The target is a TIGR02647 family protein from Accumulibacter sp., with the sequence: MPFTPDLVDELNTLVHFDLASTQQGIKIHKTAAPAIIAATQRLHSKGLLTQIDGGYLTSLGRDAAEHVQAALTILTSLPASSKD
The binder is a minibinder of 94 residues, and its starting sequence is: MSLEEKIKELIEYLKKNPDAYADVNDKDEKNGKYELYVARLIEGGIYERKPLASVEYKDKSPEEIIEIFKKNGIKAYIDGNSVIVEKDEIDKLR

Here is the predicted structure of the unmutated complex.
């Protein structure tokens, strides 16, 4: 199963970044759910984030986030059953 | 403008902006170059942060940053590469 729960947590973390801004960053505070803290740490260890608790996207992280957001946009923009 | 003056500006901003936090962060891994951020809750412990001011503070430690807040009556603490001021500390000033 390619989209494990751990990977889903990482993908959800990546989509919090505003790709239109070079100045918006993310801070994962100690009060966040343990799974989200762990996902952020994994993203940092993979070289996608500048800091272990968030920071900014690296060049690789921005590339990944762009692909994730593009896919998310496509999947969520198609009408599944919009009534009213 | 000095770091002390920028931190005072940050404090004044926080007084006027409910749900905002202060985040003074060494974004380049302890190079001593800090940026002052306003942080806002997105959801469940996840904060966006946007720079209020970008100033180089080559010779300041996180402990020295905490002392500047303390001189202004505000408790701050270290969380990772950040010096954080909680909403509760700012609420005391309102």

The binding site on the target combines a strand, Gly25 to Ile28, with the loop that follows it (His29 to Ala33), residues His16 and Ile36 from two helices, and a second loop region around Gln51, Asp53 and Tyr56. It therefore offers nonpolar surface at Ile28 and Ile36, positive charge at Lys27 and Lys30, and one negative charge at Asp53. The starting binder lays its strand 3 along the target strand: binder Tyr47 and Arg49 form backbone-backbone hydrogen bonds with target Lys27 and Gly25, while binder Ile46 packs on target His16, Ile28 and Ile36. Binder Asp79, on strand 4, forms a salt bridge with target Lys27. All structures and effects described here are computed; none has been tested by experiment.

Y47F/Y77R/N81M and its predicted consequence for complex formation with the target: a gain, and a large one. Binder residue 47 lies in strand 3, and as Phe it keeps both the backbone pairing with target Lys27 and the packing on target His29. On strand 4, Tyr77 gives up a hydrogen bond to target His29, and Arg77 touches the target only lightly. In the loop after it, Asn81 has only slight contact with target Gln51 and Asp53, whereas Met81 packs on both and adds a backbone hydrogen bond to Asp53. Binder Ile84 also comes to pack on His29, while binder Glu43 loses its hydrogen bond to target His16. The larger, less polar side chain at 81 may account for part of the gain, but the three mutations are not separated. This mutant becomes the best design so far.

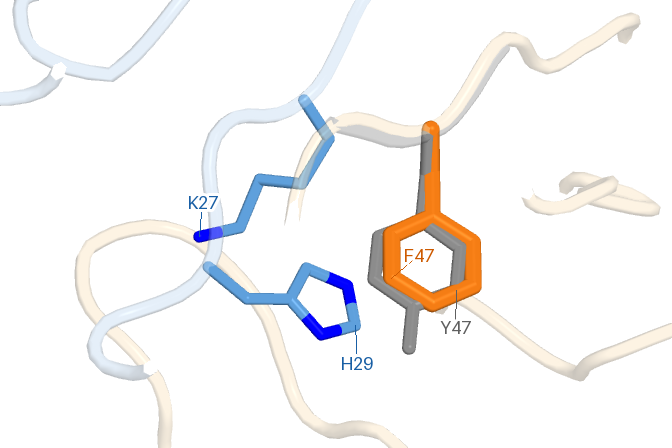
Close-up of Y47F near target Lys27 and His29, with the old side chain in gray, the new one in orange and the target's residues in blue. Throughout, dashed lines are the polar contacts of just the one model drawn; the text follows the consensus of the predictions, so the two can differ.

In comparison to the best design so far, the mutant carrying I42K/R49K/D79L shows a large predicted loss of affinity for the target. Before the change, binder Ile42 on strand 2 packs on target His16. Binder Arg49 pairs through its backbone with target Gly25, packs on Gly25 and Lys27, and hydrogen-bonds to Gln51. Binder Asp79 holds target Lys27 by a salt bridge and also bonds to the backbone of Lys30. The mutant has no reliably predicted placement on the target, so its new contacts cannot be read. A likely factor is that D79L removes the negative charge facing Lys27. The best design so far is retained.

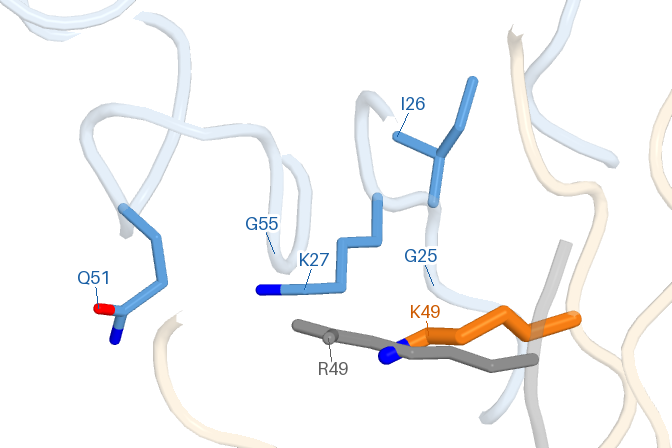
Close-up of R49K, with target residues Gly25, Ile26, Lys27, Gln51 and Gly55.

Here I46R/R49A/D79W is examined. Binding to the target is predicted to be strongly diminished by it. Binder Ile46 sits in the middle of strand 3 and packs on target His16, Ile28 and Ile36; Arg49 and Asp79 make the contacts already described. Again the model finds no dependable position for the binder. I46R puts a charged side chain where a nonpolar one met two isoleucines, which probably hurts, though the other two mutations may matter as much. The design is not carried forward.

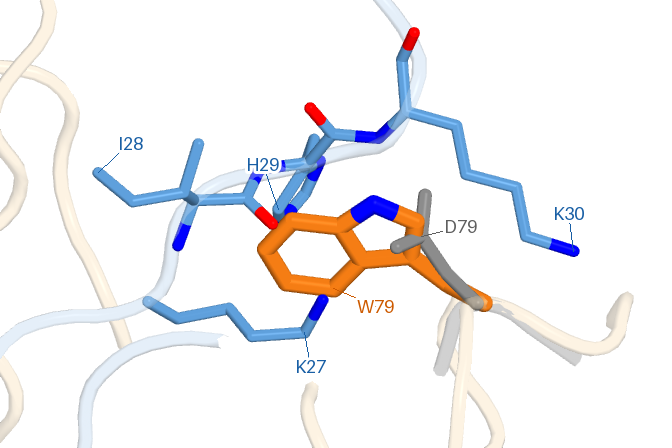
Close-up of D79W, with the variant laid onto the earlier design's pose, near target Lys27, Ile28, His29 and Lys30.

The predicted call for N25S/E48Y/I84A: binding is down, by a wide margin. Binder Asn25, on strand 1, hydrogen-bonds to target Gln51, and the shorter Ser25 keeps only a light touch. Binder residue 48, on strand 3, packs on target Gln24 as Glu and still does so as Tyr. Binder Ile84, on strand 5, packs on target His29, but Ala84 has no steady contact. Elsewhere, binder Glu35 replaces Tyr37 against target Tyr56, and Asp23 gains a salt bridge with target Lys27. The small Ala84 is probably too short to fill the space beside His29, which may explain some of the loss. The best design so far stands.

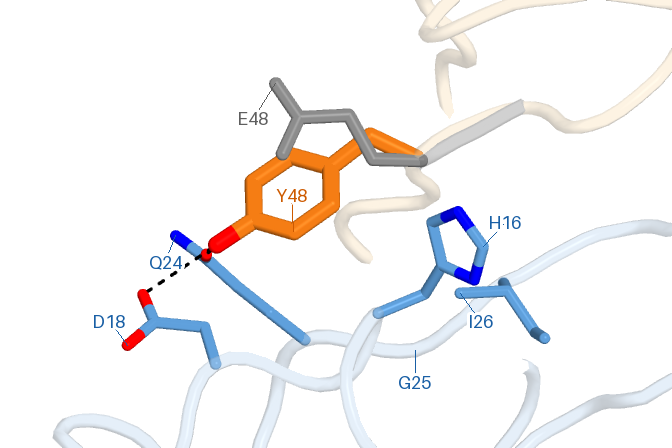
Close-up of E48Y, with target residues His16, Asp18, Gln24, Gly25 and Ile26.

The predicted binding call for D26E/Y37F/F47Y against the target is a loss, plain but not extreme. Binder residue 26, in a loop, brushes target Gln51 as either Asp or Glu. Residue 37, on strand 2, packs on target Tyr56 as either Tyr or Phe. Residue 47, returned to its starting Tyr, keeps its backbone pairing with Lys27 and its packing on His29. Binder Glu43 even regains a hydrogen bond to target His16. The contacts do not explain the loss, and the mutant is set aside.

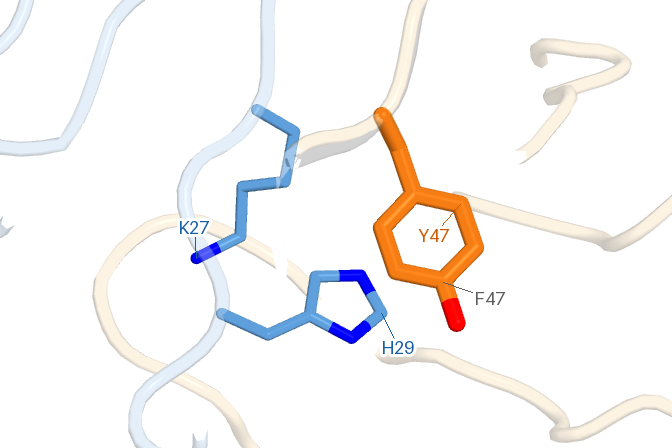
Close-up of F47Y beside target Lys27 and His29.

D23W/I78G/I84H and its predicted consequence for complex formation with the target: a large loss. Binder Asp23, on strand 1, lightly touches target Lys27, and as Trp it packs on His29 instead. Binder Ile78, on strand 4, loses its slight contact with target Lys30 on becoming Gly. Binder Ile84 loses its packing on His29 on becoming His. Around them, Asp79 gives up its backbone hydrogen bond to Lys27 and Arg49 its packing on the same residue. The new aromatic contact seems not to repay what is lost nearby, although no single mutation can be blamed. The best design so far is unchanged.

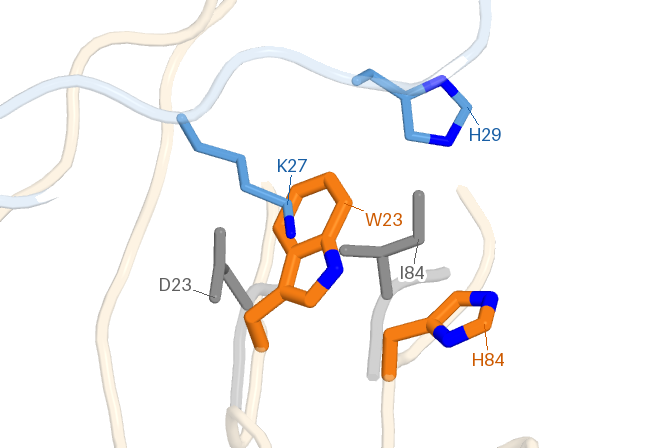
Close-up of D23W and I84H around target Lys27 and His29.

In comparison to the best design so far, the mutant carrying R77Q/D79M shows a large predicted loss of affinity for the target. Both residues are on strand 4. Arg77 has only slight contact with target His29, Lys30 and Thr31, and Gln77 has none that lasts. Asp79 loses far more: its salt bridge with Lys27, its hydrogen bonds and its packing give way to a faint touch from Met79. Binder Met81 and Ile84 also lose their contacts with the target. The likeliest reason is charge, since neutral Met cannot pair with Lys27 as Asp does. The mutant is dropped.

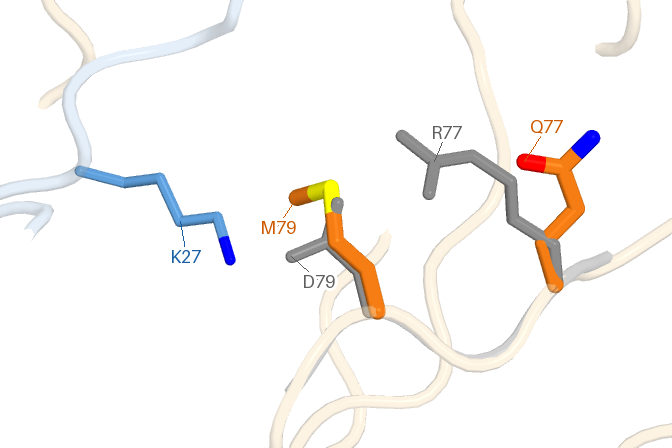
Close-up of R77Q and D79M at target Lys27, with the old binder laid onto the new pose.

Here K27R/F47M/P51A is examined, its first mutation being at the binder's own Lys27. Binding to the target is predicted to be diminished by it, to a plain degree. Binder Lys27, in a loop, grazes target Gln51, while Arg27 packs on Tyr56. Met47 keeps the backbone pairing with target Lys27 and the packing on His29. At the end of strand 3, Pro51 packs on target Gln23, and Ala51 exchanges that for a backbone-backbone hydrogen bond. Binder Glu35, Leu41 and Glu43 gain contacts, but Ile46 loses its packing on Ile28, and Asp79 its hydrogen bond to the backbone of Lys30. Those last losses may outweigh the gains, but the contacts do not settle it. The best design so far is kept.

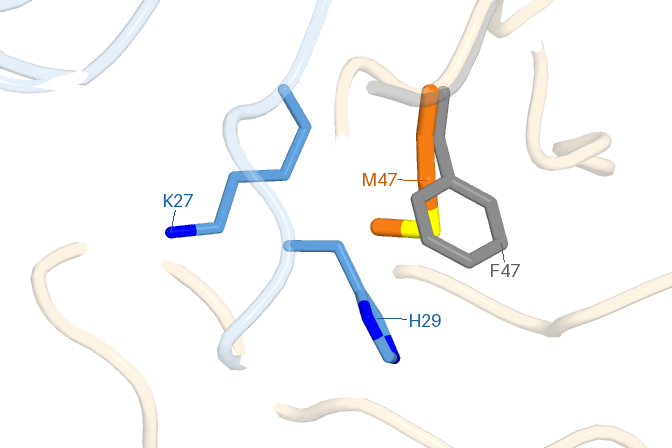
Close-up of F47M, with target residues Lys27 and His29.

The predicted call for D26Y/E48V: binding is up, a plain gain. Binder Asp26 only skims target Gln51, and Tyr26 has no steady contact at all. Binder residue 48 packs on target Gln24 both as Glu and as Val, and the neighboring Arg49 now packs on Ile26 as well. The contacts change little. Perhaps a compact, nonpolar side chain suits the packing on uncharged Gln24 better than a charged one, but D26Y is not tested apart from it. This mutant becomes the best design so far, and later mutations are made on it.

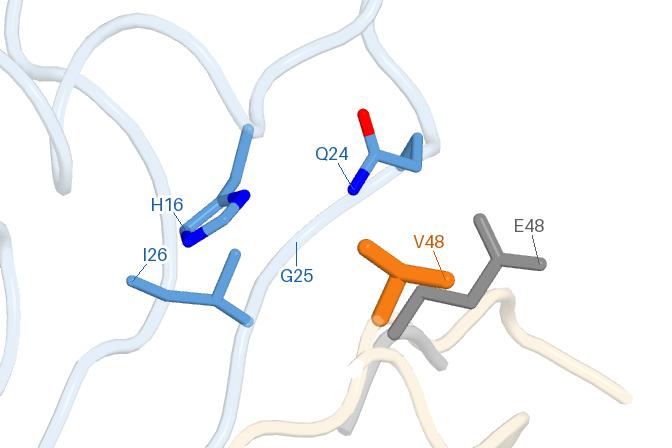
Close-up of E48V, with target residues His16, Gln24, Gly25 and Ile26.

The predicted binding call for I42R/I46Q against the target is a large loss. Binder Ile42 now lightly touches target His16, and Ile46 packs on His16, Ile28 and Ile36. With both replaced, no trustworthy arrangement of the complex is predicted. Two nonpolar side chains become polar, one of them charged, next to the target's isoleucines, which probably costs nonpolar packing. The best design so far remains in place.

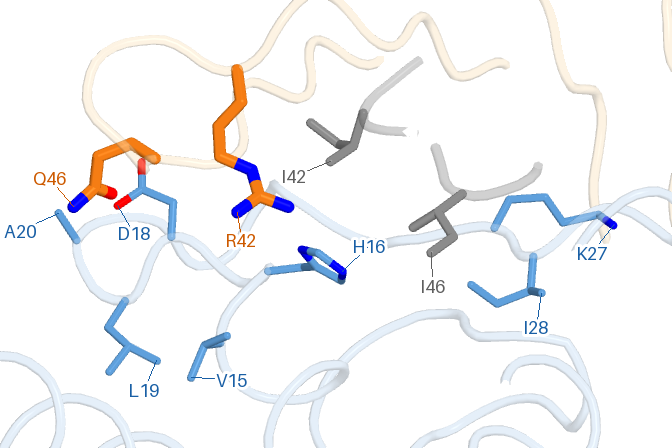
Close-up of I42R and I46Q, with the variant laid onto the earlier design's pose, near target Val15, His16, Asp18, Leu19, Ala20, Lys27 and Ile28.

K33I/Y37W/V48S and its predicted consequence for complex formation with the target: a loss, again large. Binder residue 33, in a loop, has no steady contact as Lys or Ile. Tyr37 both hydrogen-bonds to and packs on target Tyr56, and Trp37 keeps only the packing. At 48, the packing of Val on target Gln24 gives way to a hydrogen bond from Ser. The smaller, more polar Ser48 may contribute by giving up nonpolar packing, but the share of each mutation is unknown. The mutant goes no further.

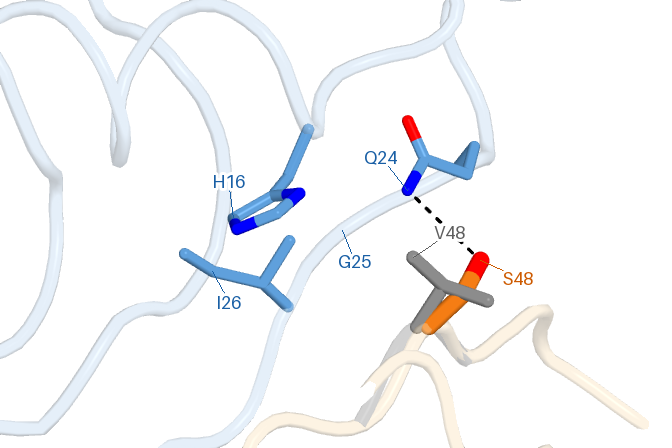
Close-up of V48S, with target residues His16, Gln24, Gly25 and Ile26.

In comparison to the best design so far, the mutant carrying L52F/I74V/I84V shows essentially no predicted change in affinity for the target. Binder residues 52, on strand 3, and 74, in a loop, make no steady contact before or after. Val84 packs on target His29 as Ile84 does. Binder Arg77 gains a hydrogen bond to His29, while Tyr37 loses its contacts with Tyr56. Val is only slightly smaller than Ile and equally nonpolar, which fits the preserved packing. Without a gain, the mutant is not adopted.

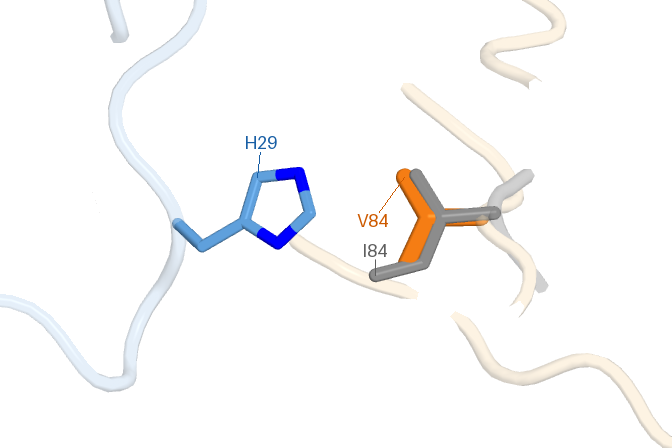
Close-up of I84V beside target His29.

Here Y37F/S82V is examined. Binding to the target is predicted to be strongly diminished by it. Binder Tyr37 holds target Tyr56 by a hydrogen bond and by packing, and Ser82, on strand 5, lightly touches target Lys27. The mutant has no confidently modelled placement. Phe37 cannot form the side-chain hydrogen bond, but Y37F kept its packing in an earlier mutant, so S82V is also suspect. The contacts cannot decide between them, and the best design so far is retained.

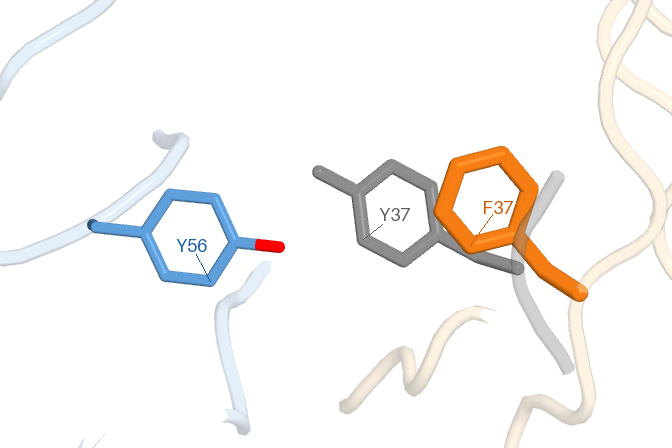
Close-up of Y37F at target Tyr56.

The predicted call for A20L/A22G/I84V: binding is flat. Binder residues 20, in a loop, and 22, on strand 1, lie away from steady contact with the target in both versions. Val84 again packs on His29, Arg77 again gains its hydrogen bond there, and Tyr37 again lets go of Tyr56. The similar size and polarity of Val and Ile are consistent with this result. The best design so far does not change.

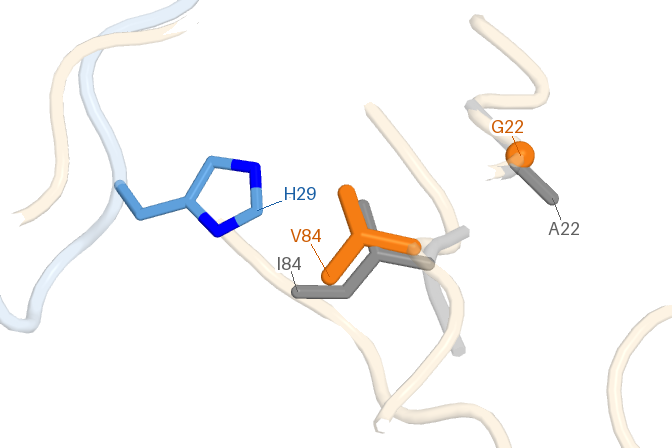
Close-up of I84V and A22G, with target residue His29.

The predicted binding call for A22V/S82T against the target is a large loss. Binder Ala22 makes no steady contact, and Ser82 only grazes target Lys27, so few direct contacts are at stake. Even so, the predicted placement is lost. Both replacements are bulkier, which may disturb the binder's strands, but the contacts do not show this. The mutant is rejected.

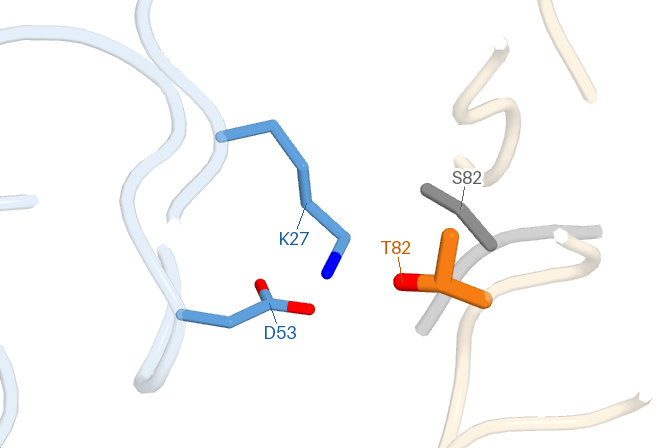
Close-up of S82T, with the variant laid onto the earlier design's pose, near target Lys27 and Asp53.

G45Y/I78W and its predicted consequence for complex formation with the target: a large loss. Binder Gly45, in the loop before strand 3, forms a backbone-backbone hydrogen bond with target His29, and Ile78 lightly touches Lys30. Once both are large aromatics, no confident complex is predicted. Added bulk at Gly45, where the two backbones meet, is a plausible cause, though I78W is not ruled out. This mutant is not carried forward.

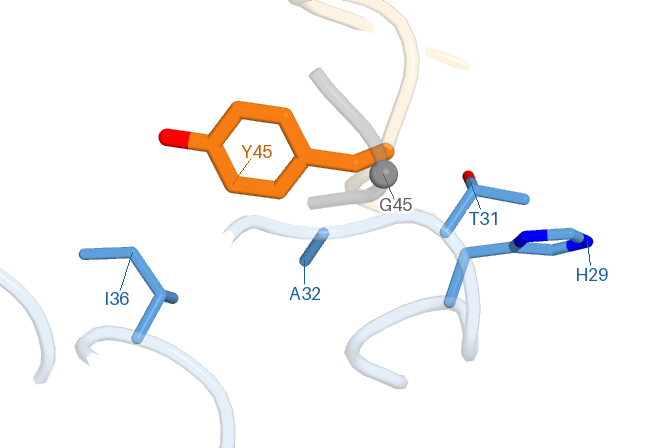
Close-up of G45Y, with target residues His29, Thr31, Ala32 and Ile36.

The best design overall carries Y47F/Y77R/N81M and D26Y/E48V, is predicted to bind far better than the start, and has the sequence: MSLEEKIKELIEYLKKNPDAYADVNYKDEKNGKYELYVARLIEGGIFVRKPLASVEYKDKSPEEIIEIFKKNGIKARIDGMSVIVEKDEIDKLR

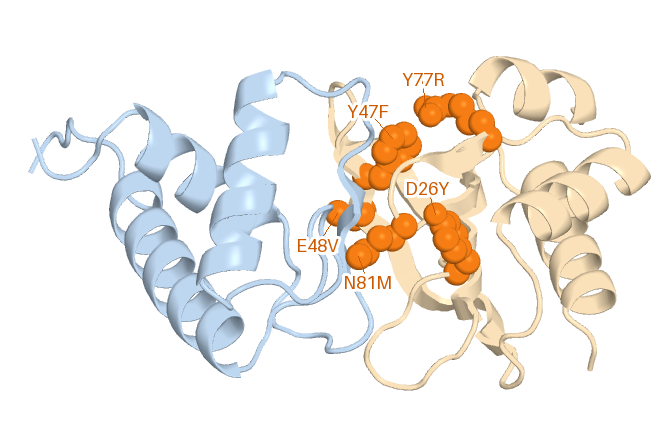
The whole final complex, with the target in pale blue, the binder in pale orange and the side chains that differ from the start as orange spheres.

Taken together, the predictions favor a binder that pairs its strand 3 with the target strand and keeps a nonpolar side chain at 46, against target His16, Ile28 and Ile36. Polar or charged replacements there, and likewise at 42, appear only in mutants that lose their predicted placement. At 79 the target appears to want a negative charge for Lys27: Leu, Trp and Met all accompany large losses, even though Asp79 lies close to the like-charged Asp53. Arg49 is best kept, as both mutants that replace it fail, though always alongside a change at 79.

Beside target His29, residue 84 should be a medium-sized nonpolar side chain. Ile and Val serve about equally, while Ala and His lose the contact. Phe at 47 belongs to the favored design, and the mutants with Tyr or Met there fare worse, but their contacts do not say why. Val is the favored choice at 48, against Gln24, and Met at 81 is favored for its packing on Gln51 and Asp53. Tyr37 is worth keeping, though its contacts with Tyr56 can vanish without a predicted cost.

The changes to avoid are bulk at Gly45 and anything larger than Ser at 82. Nearly all of these lessons come from mutations made together, so each remains a predicted preference and not an isolated effect.